Binder swaps against an ASCH domain-containing protein

The target is an ASCH domain-containing protein, with this sequence: MITASSSLSAFWEARRDESPELPEAVPEAWAFGATPEHADGLLDLVLRGVKDGTASSMWDYEATGDPLPRVGDLSVILDGLGEPCAVIETTDLRVVPFDQVGEEHARAEGEGDRTLAHWRAVQERYWREHSENPRGYEPDMPVLCERFRLLWPGAPAVG

The starting binder, which serves as the first baseline: MDRNAFQKEIFRAFVRYLADRYGVPLDAESPIEEYKRFAKRNFGGFDAEEIDELLREFARRRGYSETAAEIFLSFFRDQLELLR

Backbone model:
């Protein structure tokens, strides 16, 4: 039995008070990125409407046994200090070989100059250095490309 | 980047903190499954309350809130299969 945080539960209750159609179950909470600074930066891109995509290695899911996301899943997004700051909904999931991920997805990730070349360089380095599976990076590795939309806060994006 | 990369890095950092505290060598460049095995082998005999206290102290030192600490504890229990 997982005990929900009182602060996370309070965050979700406040969201449900404003939007009663939201489910009672507290969504999974996690942060984009691997460091506090990166998490803050990526969250800022989401809040500004620049980032609405993310990517994962399918081999990591296989190695760890972590549950796969599903379209319609809600997530609470944390900042670099672990505070709940946003709610997103997964809107699309596609498994694509790394070397076939397109520029539309790279743009949705929102990092750097938002180009495919930048995305490939960053992600290849990440999976070579930090994969949770023994295969790491391969040009044909199966990448889970995820798209999402920001549900809360509803403030206008500022680019 | 993996959805849970942030929490996985915190988990690795915590296991490294324990390794340093108790003088047990650990290779820093391992996947989380190897960190889980290392933690079970070297710290699996610790009682759950002691691990919880150490994690909360670690999180506080890093500037994480009580909310973050609870989220990390929940994640870590799942990673180590320590259920209550």
């Amino acid at each position: 039995m997982i005990t929900a945080s009182s602060s996370l539960s309070a965050f979700w209750e406040a969201r449900r008070d404003e939007s009663p159609e939201l489910p009672e179950a507290v969504p999974e909470a996690w942060a984009f990125g691997a460091t506090p600074e990166h998490a803050d930066g990526l969250l800022d891109l989401v809040l500004r409407g620049v980032k609405d995509g993310t990517a994962s290695s399918m081999w990591d899911y296989e190695a760890t046994g972590d549950p796969l996301p599903r379209v319609g899943d809600l997530s609470v997004i944390l900042d670099g200090l672990g505070e709940p700051c946003a709610v997103i909904e997964t809107t699309d999931l596609r498994v694509v070989p790394f070397d076939q991920v397109g520029e539309e997805h790279a743009r949705a990730e929102g990092e750097g100059d938002r180009t495919l070349a930048h995305w490939r360089a960053v992600q290849e380095r990440y999976w070579r250095e930090h994969s949770e599976n023994p295969r790491g990076y391969e040009p044909d590795m199966p990448v889970l490309c995820e798209r999402f939309r920001l549900l809360w806060p509803g403030a206008p994006a500022v680019g | 980047m993996d959805r849970n990369a942030f929490q996985k890095e915190i988990f690795r950092a915590f296991v490294r903190y324990l390794a340093d505290r108790y003088g047990v060598p650990l290779d820093a460049e391992s996947p989380i499954e190897e960190y889980k095995r290392f933690a079970k082998r070297n710290f699996g005999g610790f009682d759950a309350e002691e691990i919880d206290e150490l994690l909360r102290e670690f999180a506080r030192r890093r500037g994480y809130s009580e909310t973050a600490a609870e989220i990390f504890l929940s994640f870590f229990r799942d990673q180590l299969e320590l259920l209550r």

All structures and binding effects here are computed, so however plausible they seem, none has been measured.

The first mutant carries Arg3Gly and Asn4Tyr in the binder's opening loop. Arg3 lies against the target's Trp30 and Pro69, hydrogen-bonds to Thr90 and forms a salt bridge with Glu146, while Asn4 grazes Glu28 and Trp30. What happens to binding?

Prediction: Binding probably deteriorates sharply. Tyr4 hydrogen-bonds to target Glu28, but Gly3 only brushes Trp30 and Ala31. Losing the arginine's contacts is the likely cost, though the swaps are not tested separately.

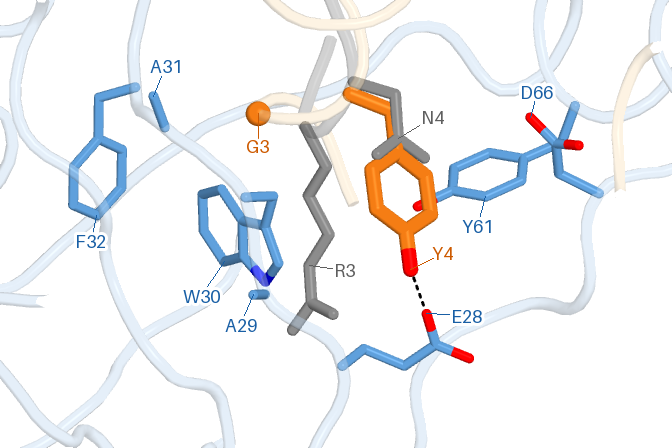
Arg3Gly and Asn4Tyr near target Glu28 and Trp30, with old side chains gray, new ones orange and target residues blue. Throughout, dashed lines are the polar contacts of just the one model drawn; the text goes by what most predictions agree on, which may be fewer bonds.

The binder's Met1 touches target Gly33, Ala34, His38 and Tyr126, and its backbone hydrogen-bonds to Ala55 and Gln123. True or false: Met1Pro makes a weaker binder.

Prediction: False, it is expected to bind more strongly, and Pro1 enters the baseline. Proline keeps only the contacts with target Gly33 and Tyr126, while binder Phe72 gains one with target Gly82. The rigid ring may steady the chain's tip, but the contacts alone do not explain the gain.

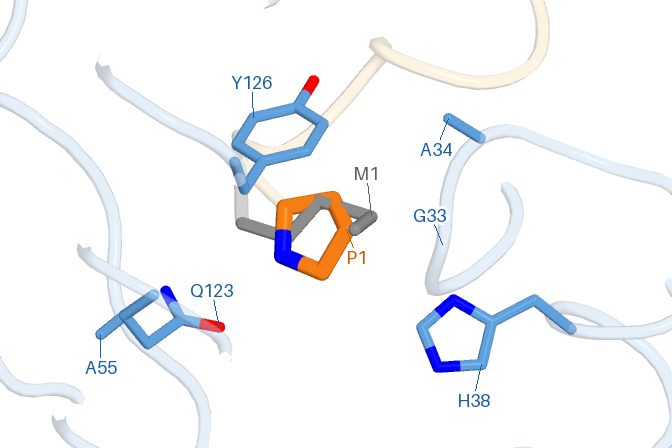
Met1Pro beside target Gly33, Ala55 and Tyr126.

Binder Lys36, in helix 2, skims target Thr64, and binder Glu70, in helix 4, skims target Ser5, Ser6 and Ser7. Is binding gained or reduced with Lys36Glu and Glu70His?

Prediction: Greatly reduced, in the model. Neither new residue holds a contact, and binder Lys8 loses its salt bridge to target Asp66, while contacts with target Glu132 also drop away. A negative charge at position 36 may suit these acidic surroundings poorly, though His70 could share the blame.

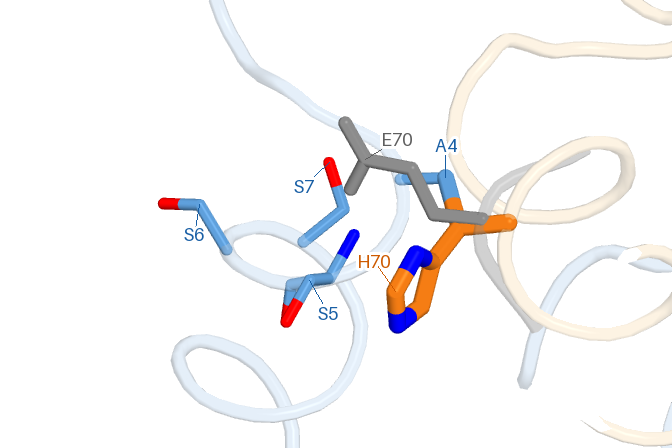
Glu70His beside target Ser5, Ser6 and Ser7.

Glu70Asp shortens the binder side chain beside those same target serines and keeps its charge. Up, down or flat: where does binding go?

Prediction: About flat, as computed, so the baseline keeps Glu70. Asp70 just reaches target Ser6, and exchanging one marginal contact for another seems to matter little.

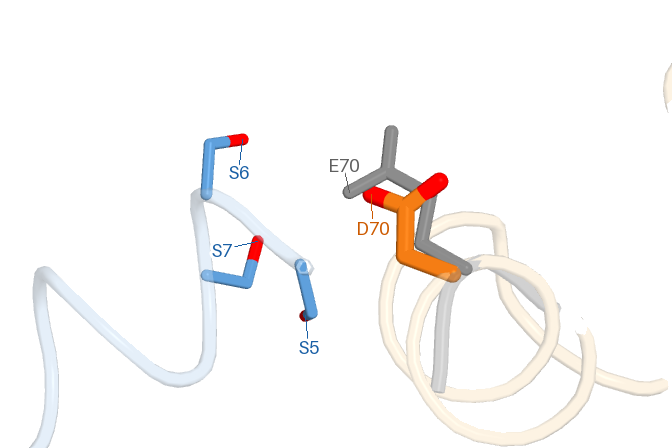
Glu70Asp beside target Ser5, Ser6 and Ser7.

Arg3Glu reverses the charge of the binder residue that meets target Trp30, Pro69, Thr90 and Glu146. Which binds more strongly, mutant or baseline?

Prediction: The baseline is expected to, by a wide margin. The mutant cannot be placed reliably on the target. A carboxylate would probably be repelled by target Glu146, which pairs with the arginine.

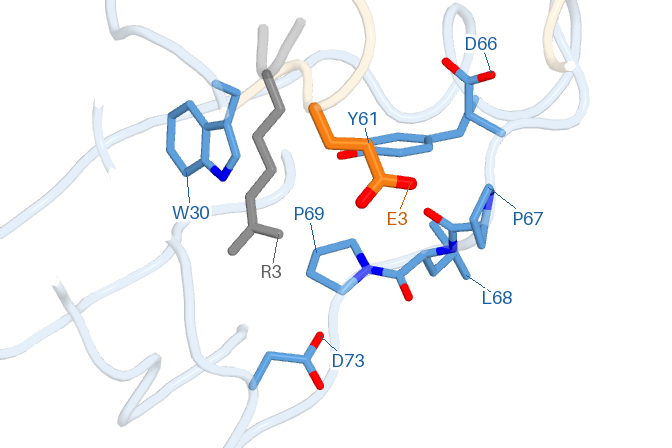
Arg3Glu, laid onto the earlier design's pose, near target Trp30, Pro69 and Asp73.

Binder Pro31 sits in a loop against target Glu132, and Glu70 remains at the edge of the target's serines. What happens to binding with Pro31Val and Glu70Ile?

Prediction: Binding probably deteriorates a great deal. Val31 has no lasting contact, and Ile70 brushes target Ile2 and Ser5. The binder's opening residues rearrange: Asp2 reaches target Tyr126 and Trp127, but Arg3 loses its bond to target Thr90 and Lys8 its bridge to target Asp66. That disturbance may explain the loss, and either swap could cause it.

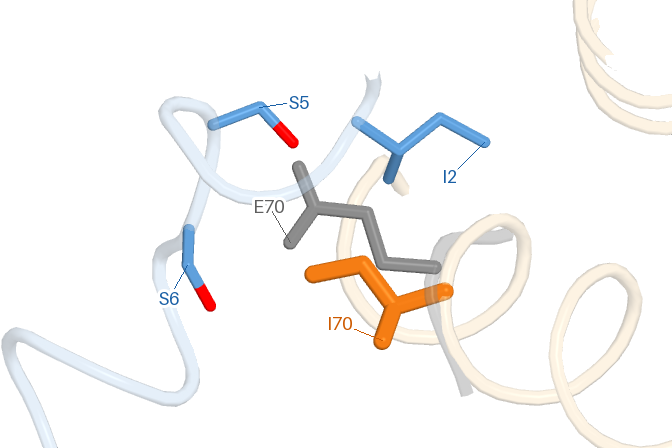
Glu70Ile near target Ile2, Ser5 and Ser6, with the old binder laid onto the new pose.

Binder Pro1 rests on target Gly33 and Tyr126, while Arg3 engages target Trp30 and Glu146. True or false: Pro1His with Arg3Val weakens binding.

Prediction: True, modelled binding becomes much weaker, and no trustworthy arrangement of the complex emerges. Short, uncharged valine cannot replace arginine's salt bridge, which is a likely reason, although His1 may contribute.

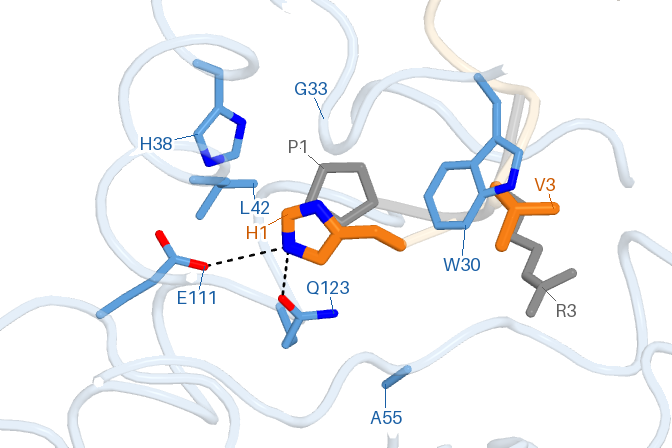
Pro1His and Arg3Val with target Trp30, Gly33 and His38.

Pro1Lys and Glu33Arg both make the binder more positive. Pro1 touches target Gly33 and Tyr126, and Glu33, in helix 2, leans on target Thr64. Is binding gained or reduced?

Prediction: Reduced, by the calculation. Lys1 finds no steady partner, Arg33 only grazes target Ala63 and Glu132, and binder Glu9 leaves target Ala34. Positive charge apparently does not help merely by being near acidic residues.

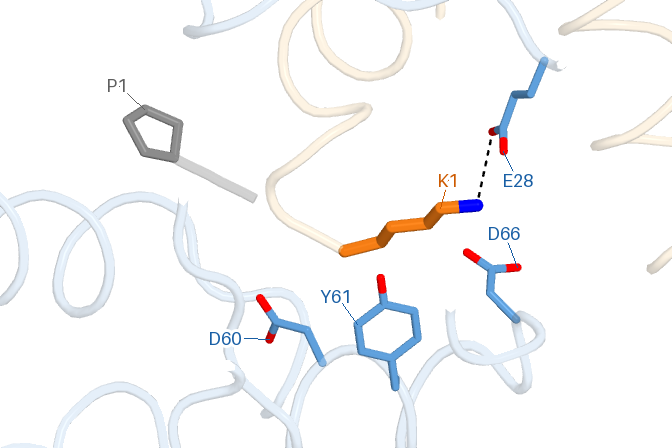
Pro1Lys near target Glu28, Tyr61 and Asp66, with the old binder laid onto the new pose.

Binder Phe6, in helix 1, nestles among target Ala31, Thr35, Pro36, Ala39 and Gly80, and Arg3 bridges to target Glu146. Up, down or flat: binding after Arg3Ile and Phe6Tyr?

Prediction: Far down, in the model. Tyr6 hydrogen-bonds to the backbone of target Gly80 and Gly82. Ile3 still touches target Trp30 but makes none of arginine's polar contacts, suggesting that a hydrophobic side chain is not enough there.

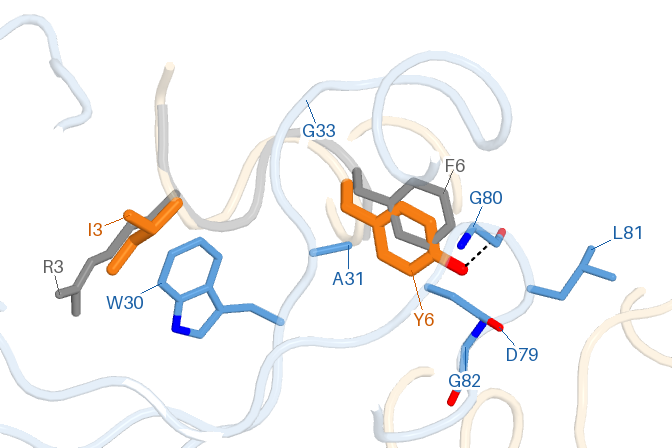
Phe6Tyr and Arg3Ile near target Trp30, Gly80 and Gly82.

In the binder's helix 1, Gln7 lightly touches target Ala29 and Trp30, and Glu9 rests on target Ala34. Rank Gln7Thr with Glu9Tyr against the baseline: which binds more strongly?

Prediction: The baseline has the stronger computed binding. Tyr9 spreads over target Ala34, Thr35 and Pro36, but Thr7 holds no contact and binder Pro31 leaves target Glu132. Threonine's branched side chain tends to suit helices poorly, a possible cost that this pair cannot isolate.

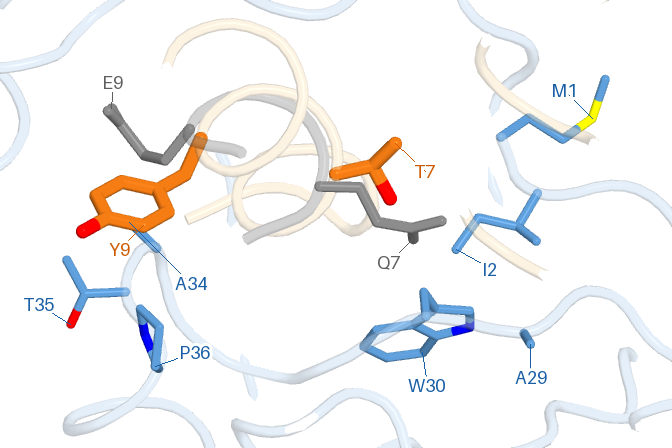
Glu9Tyr and Gln7Thr near target Ala29, Trp30, Ala34 and Pro36.

Binder Pro31 lies against target Glu132, whereas binder Arg77, in helix 4, has no regular contact with the target. What happens to binding with Pro31Arg and Arg77Leu?

Prediction: Binding probably improves, and both swaps join the baseline. Arg31 lies along target Glu132 and Pro134, while binder Asn4 and Gln7 gain hydrogen bonds to target Asp66 and the Ala29 backbone, respectively. A long, positive side chain plausibly suits the acidic target loop. Leu77 makes no steady contact, but could act through the binder's fold.

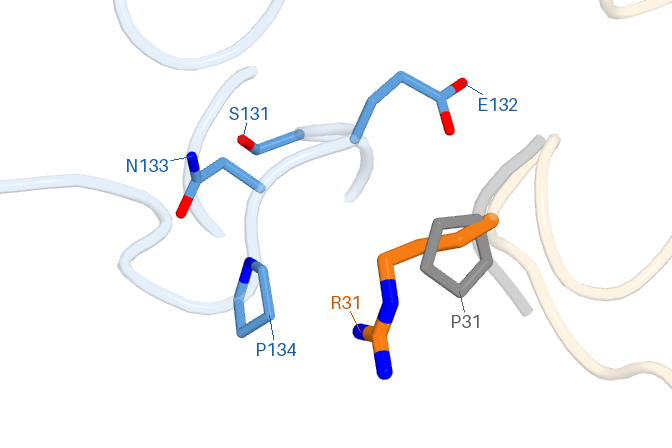
Pro31Arg beside target Ser131, Glu132, Asn133 and Pro134.

Binder Ala5, in helix 1, skims target Gly33, Ala34 and Tyr126, and Arg31 now touches target Glu132 and Pro134. True or false: Ala5Tyr with Arg31Ile makes a weaker binder.

Prediction: True, it is expected to be far weaker. Tyr5 hydrogen-bonds to target His130, but Ile31 loses hold of the target, and binder Arg3 loses a salt bridge it makes with target Asp73 in the baseline. Releasing the Glu132 loop may be costly, or the bulky tyrosine may shift its neighbours.

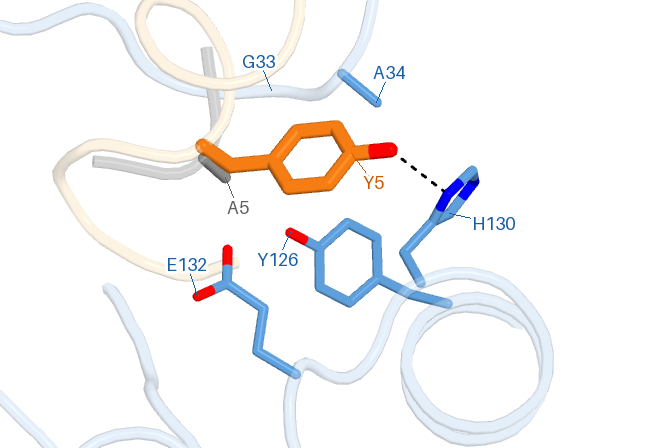
Ala5Tyr near target Ala34, Tyr126 and His130.

Binder Arg3 pairs with target Asp73 and Glu146, hydrogen-bonds to Thr90 and lies against Trp30 and Pro69. Is binding gained or reduced with Arg3Lys, which keeps the charge?

Prediction: Reduced, as modelled. Lys3 stays on target Trp30 but forms its salt bridge with Glu28 instead. Charge alone seems insufficient: arginine's broad guanidinium group can hydrogen-bond to several partners in a way that lysine's amine does not reproduce.

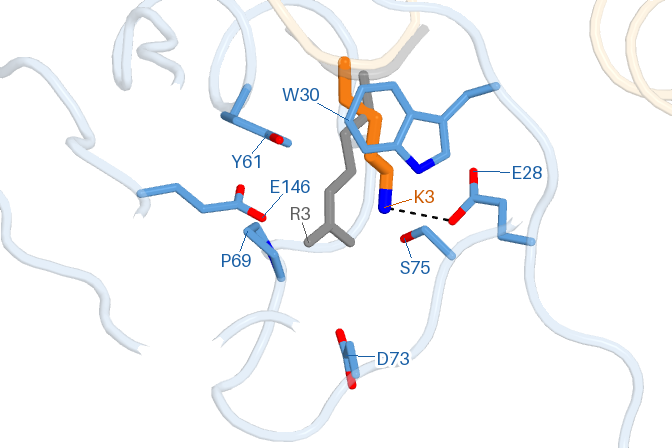
Arg3Lys among target Glu28, Trp30, Asp73 and Glu146.

Pro1Val replaces the binder residue on target Gly33 and Tyr126, and Arg3Gln replaces the one bridging target Asp73 and Glu146. Up, down or flat: binding after both?

Prediction: Steeply down, by the calculation. Val1 makes backbone hydrogen bonds to target Ala55 and Ser56, but Gln3 retains only the Trp30 contact. The new bonds probably cannot make up for salt bridges that neutral glutamine is unable to form.

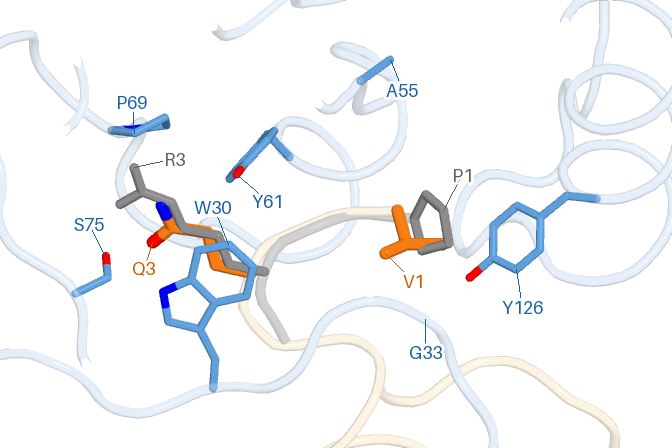
Arg3Gln and Pro1Val near target Trp30, Gly33 and Ala55.

Binder Arg41, in helix 2, has no lasting contact with the target. Rank Arg41Glu against the baseline: which binds more strongly?

Prediction: Neither; they look about equivalent in the model, and Arg41 stays. Glu41 is also clear of the target, which probably explains why this charge reversal is tolerated.

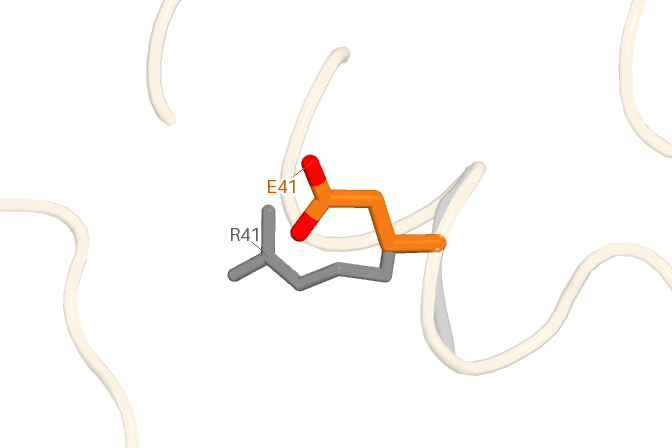
Arg41Glu, with no target residue close enough to be drawn.

Binder Gln7 hydrogen-bonds to the backbone of target Ala29, and Glu70 brushes target Ser6 and Ser7. What happens to binding with Gln7Leu and Glu70Asp?

Prediction: Binding probably improves, and both swaps are carried forward. Leu7 gives up the hydrogen bond for light contact with target Ala29, Trp30 and Leu78. Asp70 hydrogen-bonds to target Ser7, and binder Ser74 to the backbone of target Ser5. Leucine may suit both its helix and that hydrophobic patch. Glu70Asp alone changes little on an earlier baseline, so the gain may come from Leu7 or from the combination.

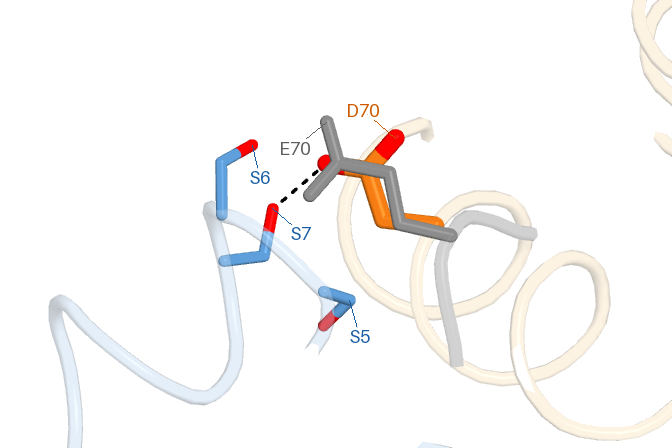
Glu70Asp alongside target Ser5, Ser6 and Ser7.

Binder Phe6 contacts target Ala31, Ala34, Thr35, Pro36, Ala39 and Gly80, and shares a backbone hydrogen bond with Gly33. True or false: Phe6Tyr alone weakens binding.

Prediction: False; computed binding barely shifts, and Phe6 stays. Tyr6 bonds to the backbone of target Gly80 and Gly82 but leaves Thr35, Pro36 and Ala39, apparently an even trade. This points to Arg3Ile as the likelier problem in their earlier pairing.

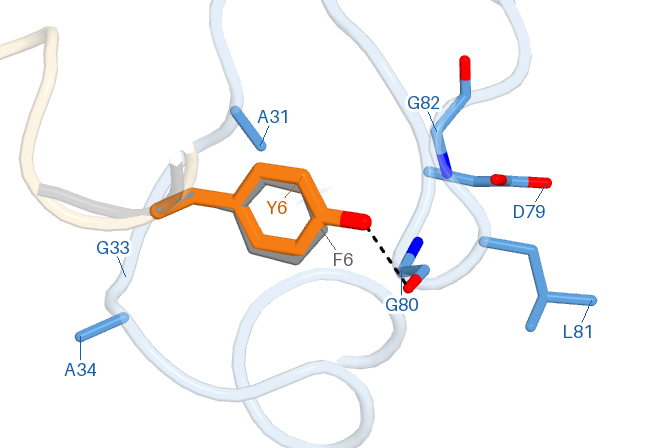
Phe6Tyr near target Ala31, Gly33, Gly80 and Gly82.

The best design overall carries Met1Pro, Gln7Leu, Pro31Arg, Glu70Asp and Arg77Leu, and is predicted to bind far better than the start: PDRNAFLKEIFRAFVRYLADRYGVPLDAESRIEEYKRFAKRNFGGFDAEEIDELLREFARRRGYSETAADIFLSFFLDQLELLR

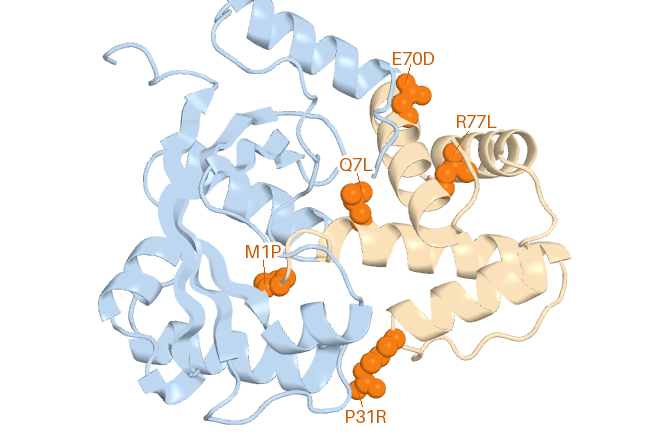
The whole final complex, with the target pale blue, the binder pale orange and the side chains that differ from the start as orange spheres.

What does this target want from a binder? Above all, the predictions favor arginine at position 3, lying against target Trp30 and Pro69 and bonding to Asp73, Thr90 and Glu146. At binder position 6, phenylalanine and tyrosine serve about equally against target Ala31 and Gly80, and at position 1 proline is preferred to methionine. Binder Lys8 and Arg12 supply salt bridges to target Asp66 and Glu132, though neither is tested by a swap.

With less certainty, since the swaps come in pairs, the predictions favor arginine at binder position 31 along the target's Ser131 to Pro134 loop, leucine at 7 near target Trp30, and aspartate at 70 beside target Ser7. They argue against replacing Arg3, even with lysine, and more tentatively against valine or isoleucine at 31 and histidine or isoleucine at 70. New contacts elsewhere do not appear to repay the loss of the Arg3 network.